# Stepwise mutation of a nanobody against a transcobalamin-like domain

The target is the transcobalamin-like C-terminal domain-containing protein of *Ligilactobacillus pobuzihii*.

Target sequence: MVGCSTNKSNQTTKPNNQISVTYQLQNNGKKIAEKKVHTKKNAKVITGLKKAWTVKDKEGMITSIDGHQQDTDKNIFWTYTINDKTIKKGAQEQKVKNNDKVTFNLSKYQDD

Starting nanobody, numbered sequentially rather than by an antibody scheme: QVQLQESGGGLVQAGGSLRLSCATSTHTSSLYYVAWFRQAPGKEREFVAVLSRSGGSTDYANSVKNRFTISRDNAKNTVYLQMNSLKPEDTAVYYCAATDRRVLGYNPLAFDNWGQGTQVTVSS

Predicted structure:
């Protein structure tokens, strides 16, 4: 059987523009889902999130991920970390890097 | 840094109406989101309403839906909260909040600019 690909060309080595990012969902700190996603280099947090799950948002303000809805009357909202550091920048603005772990957590806000 | 100043609070009887204003130090179209929050004595600050920069996306807490309306007047650099059919449980200090960038959602920690608050008291 001869299935030789005839295109043995000297392709110029190009920078790898694909990255791998792990996305995790939590409810009150307990893991409920996790997916590894491949995106382009310099992608935003929202890009991989929408590849992994259905996201409802209003111009980037996330209200639901994978059917898990925020509850504004009970002060239950989505927040996220990258590599265990809390990120305040919106998911449409924050970039990800190769091997980042992005964790979205649905939990109650408290002032203290 | 955006400065916000609320006004229009006061005492009103239940069933009445009140309009709060939030004057901004910058053009309102440069703010990605403007929101209203409120805090009653002994309670956590809670979300009331949010308006996007485009003006086409609004959202409300279920407790105020169909009674409160958030809006803006770009010519006056002012955001409003029209409060109709007021109830005693609406009694709180009302805060205007804004951000000049996209944020994750309605969590108060996502907003970097806050006014000083205006008191609304609804008597029965």
């Amino acid at each position: 059987m001869v299935g030789c690909s005839t295109n043995k060309s000297n392709q110029t080595t190009k920078p790898n523009n694909q990255i791998s990012v792990t996305y995790q969902l939590q409810n009150n700190g307990k893991k409920i889902a996790e997916k590894k996603v491949h995106t382009k280099k310099n992608a935003k947090v929202i890009t991989g999130l929408k590849k992994a799950w259905t996201v409802k948002d209003k111009e980037g303000m996330i209200t639901s991920i994978d059917g898990h809805q925020q509850d504004t009357d009970k002060n239950i909202f989505w927040t996220y970390t990258i590599n265990d550091k809390t990120i305040k920048k919106g998911a449409q603005e924050q970039k990800v890097k190769n091997n980042d772990k992005v964790t979205f957590n649905l939990s109650k806000y408290q002032d203290d | 840094q955006v400065q916000l100043q609320e006004s229009g609070g006061g005492l009103v009887q239940a069933g009445g109406s009140l309009r709060l204003s939030c004057a901004t130090s910058t053009h309102t179209s440069s703010l990605y989101y403007v929101a209203w929050f409120r805090q009653a004595p002994g309670k956590e600050r809670e979300f009331v309403a949010v308006l996007s920069r485009s003006g086409g996306s609004t959202d409300y807490a279920n407790s105020v839906k169909n009674r409160f309306t958030i809006s803006r007047d770009n010519a006056k650099n002012t955001v409003y909260l029209q409060m109709n059919s007021l109830k005693p449980e609406d009694t709180a200090v009302y805060y205007c909040a804004a951000t000049d960038r996209r944020v994750l959602g309605y969590n108060p920690l996502a907003f970097d600019n806050w006014g000083q608050g205006t008191q609304v008291t609804v008597s029965s």

All structures and binding outcomes described here come from computation rather than measurement.

## 1. p.Ser52Asn and p.Asn107Val

In the starting nanobody, the first incumbent, CDR2 residue Ser52 hydrogen-bonds to target Glu59, and CDR3 residue Asn107 rests against target Phe77. With asparagine and valine in their places, predicted binding is weaker. Both new residues keep those contacts, but binder Val50 loses target Met61, and binder Tyr106 loses target Gln70 and Thr72. The cost may lie in disturbing these neighbours.

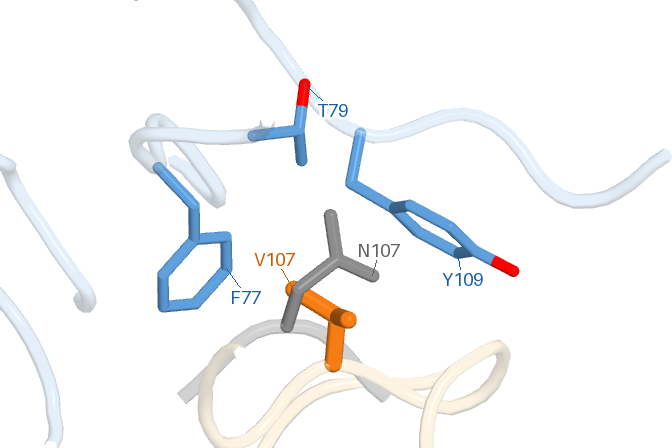
The p.Asn107Val site with target Phe77, Thr79 and Tyr109, showing the old side chain in gray, the new in orange and target residues in blue. Dashes in these pictures mark polar contacts in a single prediction; the text goes by what most predictions agree on, which may be fewer bonds.

## 2. p.Ser52Lys and p.Leu109Glu

This mutant puts charges at Ser52, a partner of target Glu59, and at CDR3 Leu109, which lies against target Tyr109. The pair is predicted to diminish binding greatly. No reliable complex emerges, so the cause is unclear, although lysine might have been expected to complement the glutamate.

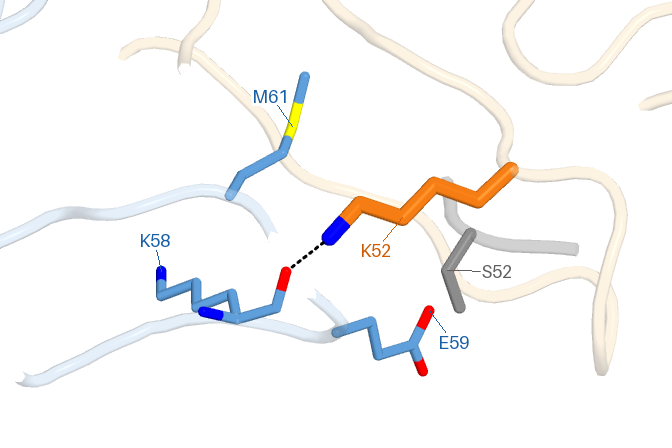
The p.Ser52Lys site with target Lys58, Glu59 and Met61.

## 3. p.Gly105Tyr and p.Phe111Trp

Two CDR3 residues grow: Gly105, which grazes target Met61 and Ile62, and Phe111, which has no lasting target contact. Predicted binding is much weaker, and the nanobody's placement becomes uncertain. A tyrosine may not fit where glycine approaches the target, though the tryptophan could also disturb the loop.

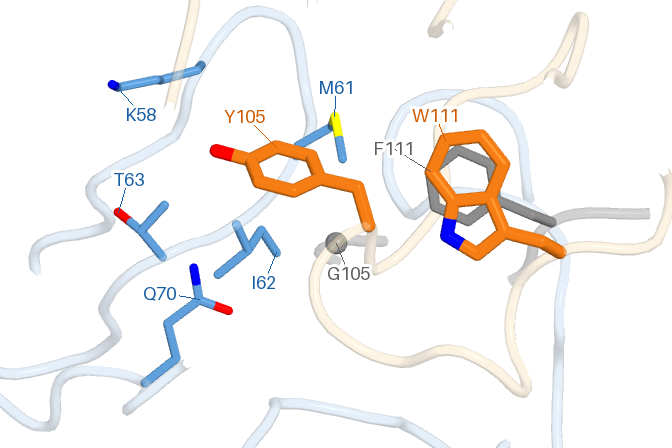
Mutations p.Gly105Tyr and p.Phe111Trp, overlaid on the incumbent's pose, with target Lys58, Met61, Ile62, Thr63 and Gln70.

## 4. p.Tyr106Phe and p.Pro108Ile

In CDR3, Tyr106 nestles among target Met61, Thr63, Gln70, Thr72 and Phe77, while Pro108 meets target Tyr109. Replacing both is predicted to diminish binding sharply. There is no trustworthy structure to inspect. The tyrosine hydroxyl may suit its partly polar surroundings, or the proline may hold the loop in shape.

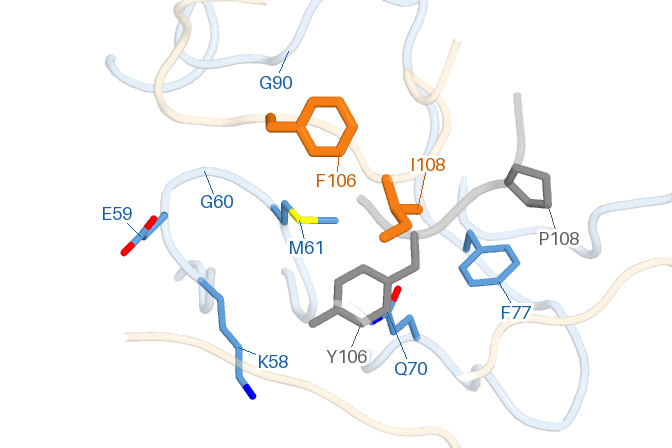
Mutations p.Tyr106Phe and p.Pro108Ile, overlaid on the incumbent's pose, with target residues including Met61, Gln70 and Phe77.

## 5. p.Ser52Asp and p.Arg102Lys

Ser52, bonded to target Glu59, changes together with CDR3 Arg102, which pairs with the backbone of target Gly90, hydrogen-bonds to Gln92 and lies along Gln92 and Glu93. Predicted binding is weaker than the incumbent's. Lys102 keeps all but the Gln92 hydrogen bond. Asp52 makes no stable contact, and binder Ser54 and Ser57 lose interactions with Glu59, which suggests repulsion between the carboxylates.

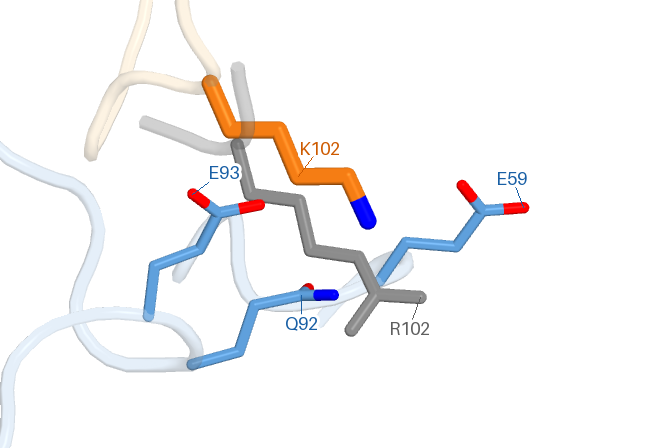
The p.Arg102Lys site with target Glu59, Gln92 and Glu93.

## 6. p.Leu104Val and p.Leu109Gly

CDR3 Leu104 pairs with the backbone of target Ile62 and sets its side chain against Ile62, Trp78, Thr79 and Tyr80; binder Leu109 touches target Tyr109. Shrinking both leaves predicted binding essentially unchanged, and the incumbent stays. Val104 retains the backbone bond and the Tyr80 contact, while Gly109 only brushes target Lys88 and Tyr109. Neither leucine's full bulk appears necessary.

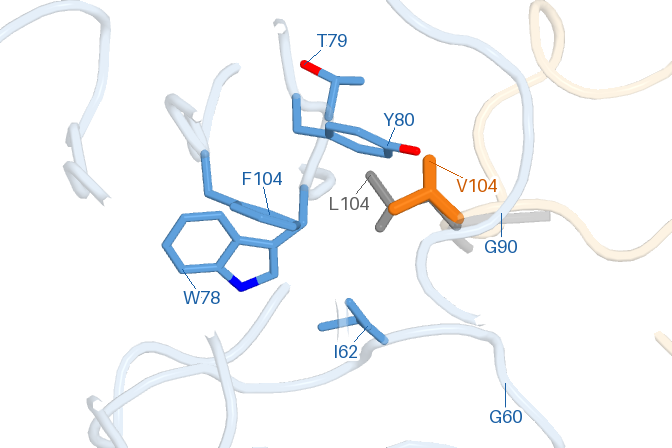
The p.Leu104Val site with target residues including Ile62, Trp78, Thr79 and Tyr80.

## 7. p.Arg101Ile and p.Tyr106Ser

CDR3 Arg101 skims target Lys88 and Lys89, whereas Tyr106 covers the patch around target Met61 and Phe77. The mutant is predicted to diminish binding. Ile101 has no persistent partner, Ser106 scarcely reaches the patch, and binder Arg102 loses its bond to target Gln92. Losing the ring is the likelier cause, even though binder Pro108 now reaches Phe77.

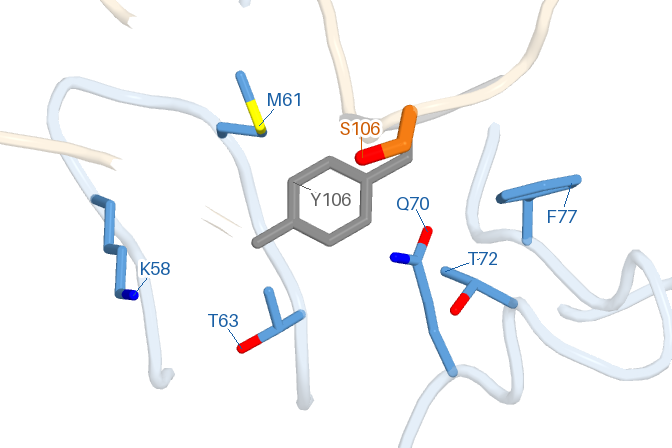
The p.Tyr106Ser site with target Lys58, Met61, Thr63, Gln70, Thr72 and Phe77.

## 8. p.Ser52Gly and p.Ala110Phe

Ser52 gives up the hydroxyl that bonds to target Glu59, and CDR3 Ala110, which has no regular target contact, acquires a ring. Predicted binding is stronger, making this mutant the incumbent.

Phe110 lies against target Thr79 and Lys88, binder Leu109 shifts from target Tyr109 to Lys88, and Gly52 hardly meets Glu59. The ring plausibly covers the threonine methyl group and the lysine's hydrocarbon stem, although glycine may also help by giving CDR2 room.

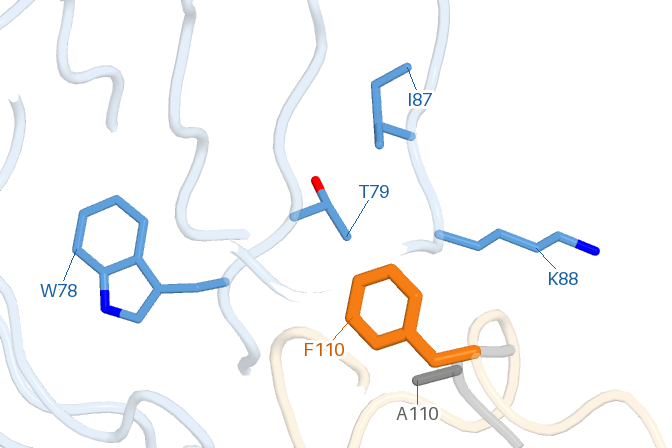
The p.Ala110Phe site with target Trp78, Thr79, Ile87 and Lys88.

## 9. p.Tyr32Arg and p.Phe110Pro

CDR1 Tyr32 sits at the fringe of target Glu93, and the newly adopted Phe110 covers target Thr79 and Lys88. With both replaced, predicted binding is far weaker. The complex cannot be modelled reliably. Proline removes the aromatic surface and constrains the backbone, either of which could be costly, but the arginine may share responsibility.

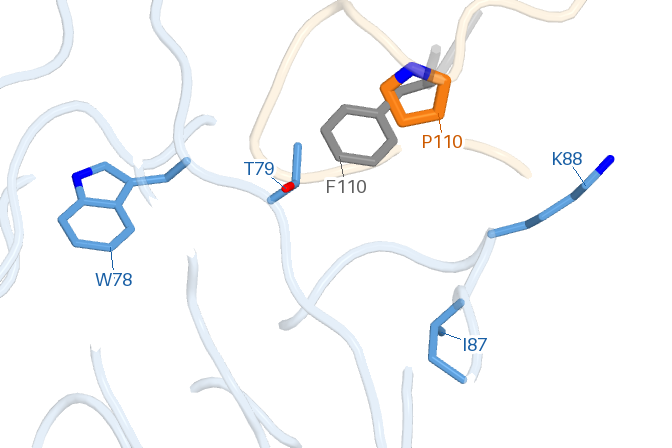
The p.Phe110Pro site with target Trp78, Thr79, Ile87 and Lys88.

## 10. p.Val50Pro and p.Leu109Asp

In the incumbent, CDR2 Val50 contacts target Met61, and Leu109 leans on target Lys88. These mutations are predicted to diminish binding severely. Pro50 leaves Met61, Asp109 settles against target Tyr109, and binder Ser57, Ser63 and Tyr106 lose contacts with target Glu59, Asp73 and Gln70, respectively. Such scattered losses suggest that proline distorts the strand leading into CDR2.

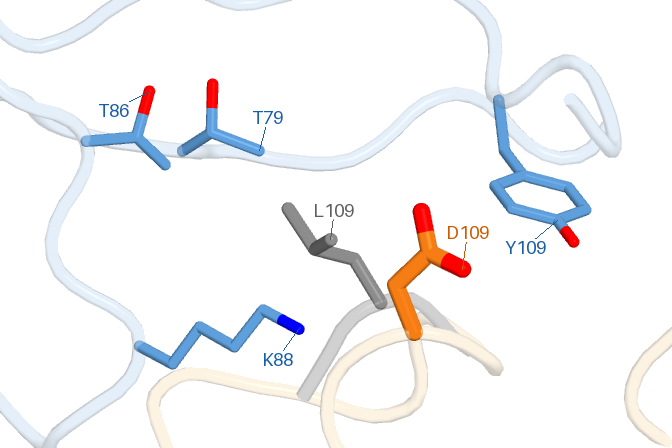
The p.Leu109Asp site with target Thr79, Thr86, Lys88 and Tyr109.

## 11. p.Arg53Asp and p.Tyr106Lys

CDR2 Arg53 lightly touches target Glu59, while Tyr106 sits against target Met61, Gln70, Thr72 and Phe77. Predicted binding is much weaker for this mutant. Asp53 has no stable partner, and Lys106 keeps only Met61. A flexible, charged chain probably substitutes poorly for a broad ring, and an acid near Glu59 may add repulsion.

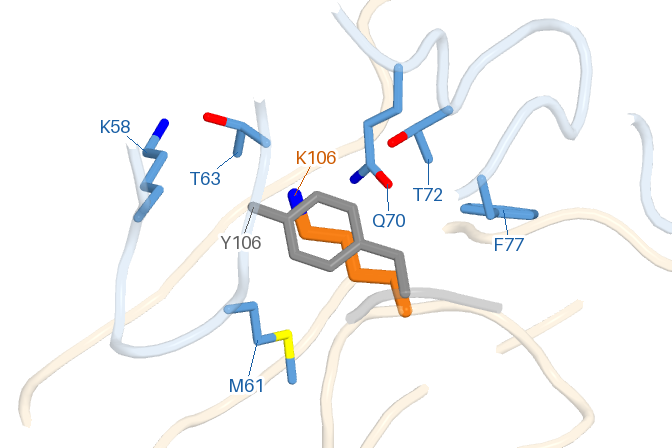
The p.Tyr106Lys site with target Lys58, Met61, Thr63, Gln70, Thr72 and Phe77.

## 12. p.Arg102Tyr and p.Leu104Asp

The incumbent's Arg102 forms a salt bridge with target Glu93, and its Leu104 occupies a pocket lined by target Ile62, Trp78, Thr79, Tyr80 and Phe104. Together the mutations are predicted to diminish binding. Both positions keep their backbone pairing, but Tyr102 lacks the salt bridge, and Asp104 leaves the aromatic residues for target Gly90 and Ala91. Its new hydrogen bond to the Ala91 backbone apparently does not offset these losses.

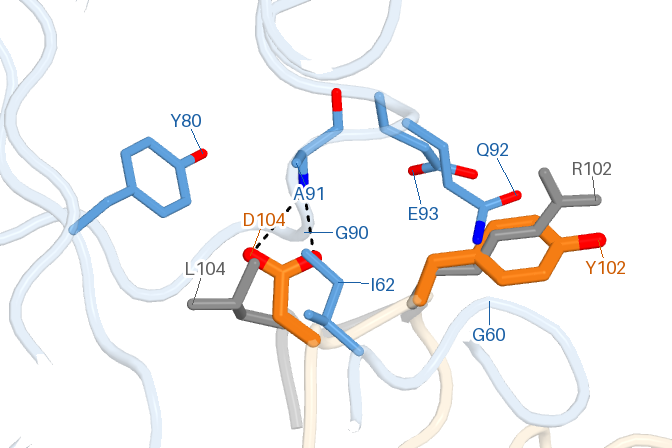
Mutations p.Leu104Asp and p.Arg102Tyr with target residues including Ile62, Tyr80, Gly90, Ala91 and Glu93.

## 13. p.Asn107Leu and p.Asp112Glu

Within CDR3, Asn107 contacts target Phe77 and Tyr109, and Asp112 makes a salt bridge with target Lys88. The substitutions leave predicted binding far weaker, with no dependable arrangement of the two proteins. Contacts therefore cannot explain why such modest changes in size cost so much.

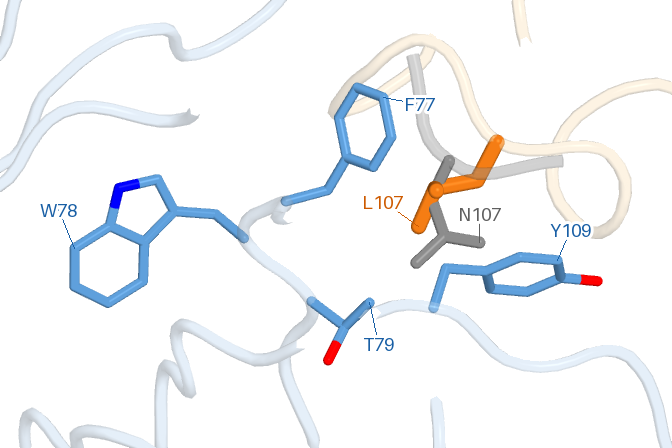
The p.Asn107Leu site with target Phe77, Trp78, Thr79 and Tyr109.

## 14. p.Ser54Ala and p.Gly105Ser

CDR2 Ser54 holds target Glu59 through both backbone and side chain, while Gly105 just reaches target Met61. Here predicted binding is weaker. Ala54 disengages, and Ser105 gains a hydrogen bond to the backbone of target Trp78. Either the loosened hold on Glu59 outweighs that gain, or position 105 may need the flexibility of glycine.

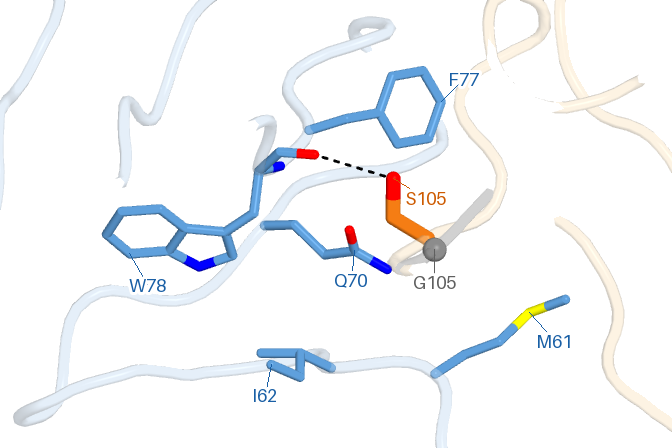
The p.Gly105Ser site with target Met61, Ile62, Gln70, Phe77 and Trp78.

## 15. p.Leu104Val and p.Leu109Asp

Leu104, in the pocket by target Ile62 and Tyr80, is shortened, and Leu109, against target Lys88, becomes acidic. The combination is predicted to boost binding and is carried forward.

Val104 keeps its Ile62 backbone bond and Tyr80 contact, and both new residues bond to Lys88 through their backbones. Binder Arg45 and Tyr106 gain contacts with target Tyr109 and Thr63, respectively, although losses include the salt bridge from binder Asp59 to target Lys58. A closer backbone fit may explain the gain, since Asp109 forms no salt bridge. Mutant 10 carries the same aspartate on the same background, which points to Pro50 as its main liability.

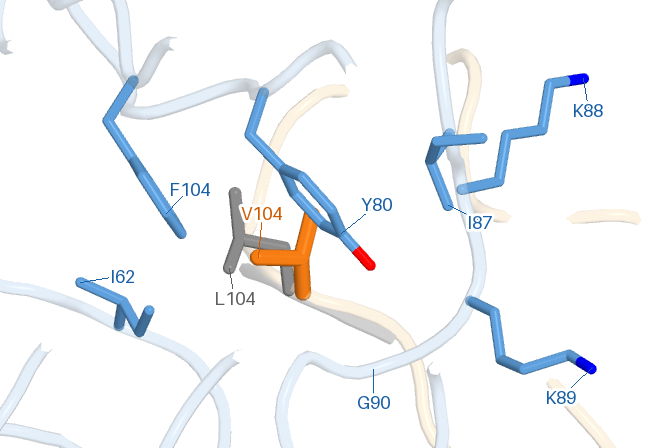
The p.Leu104Val site with target residues including Ile62, Tyr80 and Lys88.

## 16. p.Arg53Trp and p.Asn107Pro

In the new incumbent, the Arg53 backbone bonds to target Glu59, and Asn107 touches target Thr79 and Tyr109. Predicted binding is about the same after mutation, so neither change is kept. Trp53 preserves the backbone bond, and Pro107 rests on target Phe77 and Tyr109. The arginine side chain seems dispensable, and this part of CDR3 appears to accommodate proline.

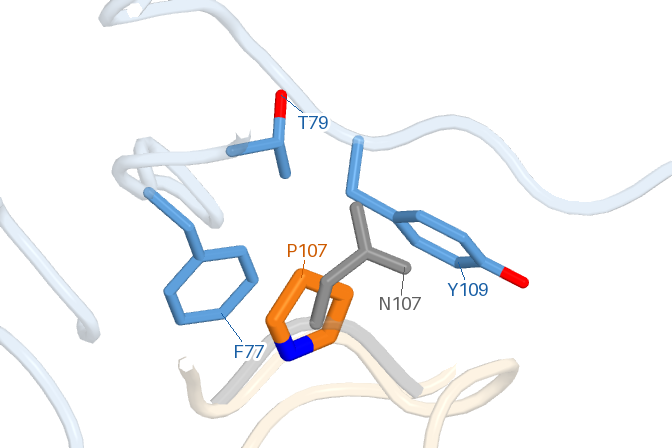
The p.Asn107Pro site with target Phe77, Thr79 and Tyr109.

## 17. p.Tyr33Leu and p.Gly52Ala

CDR1 Tyr33 hydrogen-bonds to the backbone of target Glu59 and lies over Glu59 and Met61; binder Gly52 grazes the same glutamate. This pair is predicted to diminish binding greatly. Leu33 keeps only Met61, and Ala52 makes marginal contact. CDR2 gains bonds to target Lys58 and Glu59, but framework Glu44 and Arg45 lose contacts near the target's C-terminus. The missing tyrosine is a plausible cause, though crowding by alanine remains possible.

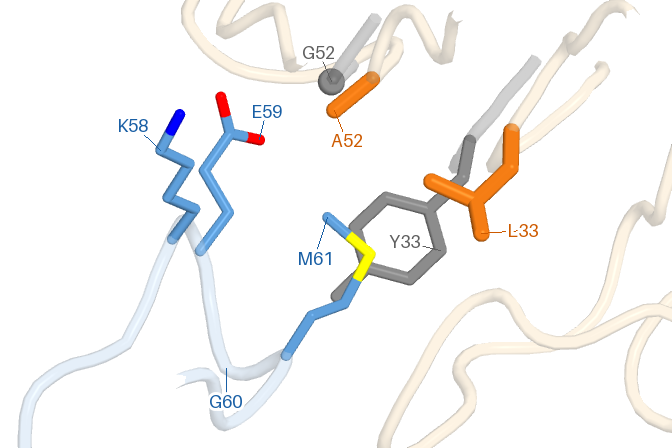
Mutations p.Tyr33Leu and p.Gly52Ala with target Lys58, Glu59, Gly60 and Met61.

## 18. p.Ser57Lys and p.Pro108Asp

CDR2 Ser57 abuts target Glu59, and Pro108 sits against target Tyr109. With charges at both sites, predicted binding is much weaker. No convincing binding geometry remains. Lysine may be too long for its site, or aspartate may sacrifice the rigidity and nonpolar surface of proline.

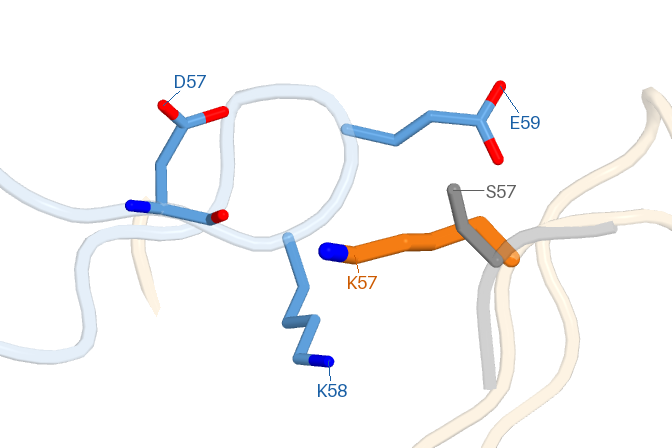
Mutation p.Ser57Lys, overlaid on the incumbent's pose, with target Asp57, Lys58 and Glu59.

## 19. p.Arg53Leu and p.Thr99Val

Nonpolar residues replace Arg53, whose backbone bonds to target Glu59, and CDR3 Thr99, which has no sustained target contact. Predicted binding is stronger, and the mutant becomes the incumbent.

Leu53 only brushes Glu59, and Val99 remains off the interface. The backbones of binder Gly55, Gly56 and Ser57 now bond to Glu59, while Ser54 releases it and Val104 loses its bond to target Lys88. The benefit seems indirect, perhaps a reshaping of CDR2 around the glutamate, and cannot be assigned to either mutation alone.

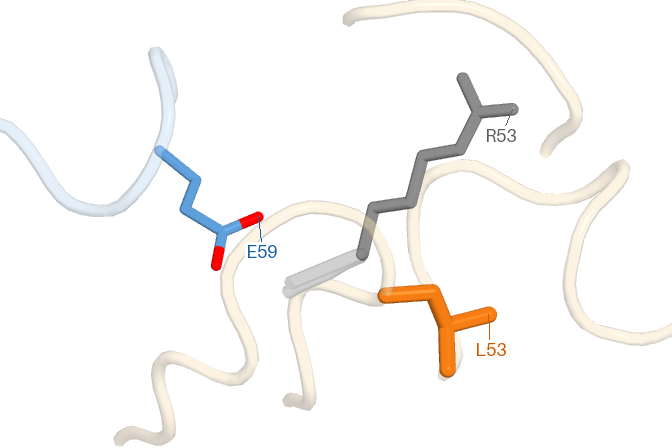
The p.Arg53Leu site with target Glu59.

## The final design and the target's preferences

Mutant 19 is the best design overall, with far stronger predicted binding than the start and a confidently modelled interface. It carries p.Ser52Gly, p.Arg53Leu, p.Thr99Val, p.Leu104Val, p.Leu109Asp and p.Ala110Phe.

Final sequence: QVQLQESGGGLVQAGGSLRLSCATSTHTSSLYYVAWFRQAPGKEREFVAVLGLSGGSTDYANSVKNRFTISRDNAKNTVYLQMNSLKPEDTAVYYCAAVDRRVVGYNPDFFDNWGQGTQVTVSS

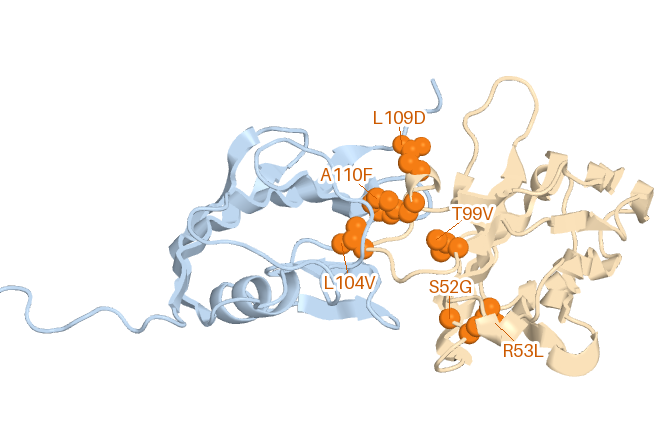
The final complex, with the target in pale blue, the binder in pale orange and side chains that differ from the start as orange spheres.

Because every mutant carries paired changes, preferences at single positions are inferences. In CDR3, the predictions favor backbone pairing supported by nonpolar contact. Arg102 pairs with target Gly90 and offers a positive charge to Glu93, while an aliphatic residue at 104, valine or leucine, pairs with target Ile62 beside Tyr80. They also favor glycine at 105, tyrosine at 106 over target Met61 and Phe77, proline at 108 against target Tyr109, and phenylalanine at 110 on target Thr79 and Lys88. Binder position 109 is more permissive and can contribute through its backbone.

Around target Glu59 and Met61, the favored binder has Tyr33, Val50 and Gly52, with small residues at 55 to 57 offering backbone hydrogen bonds to the glutamate. Framework Glu44, Arg45, Phe47, Asn62 and Ser63 extend the modelled interface to the target's Asp73 loop and C-terminus, but their preferences are untested.

The predictions disfavor acids or lysines in CDR2 near target Glu59, proline at binder positions 50 or 110, a carboxylate at 104, added bulk at 105, valine or leucine at 107, and removal of the tyrosines at 33 and 106.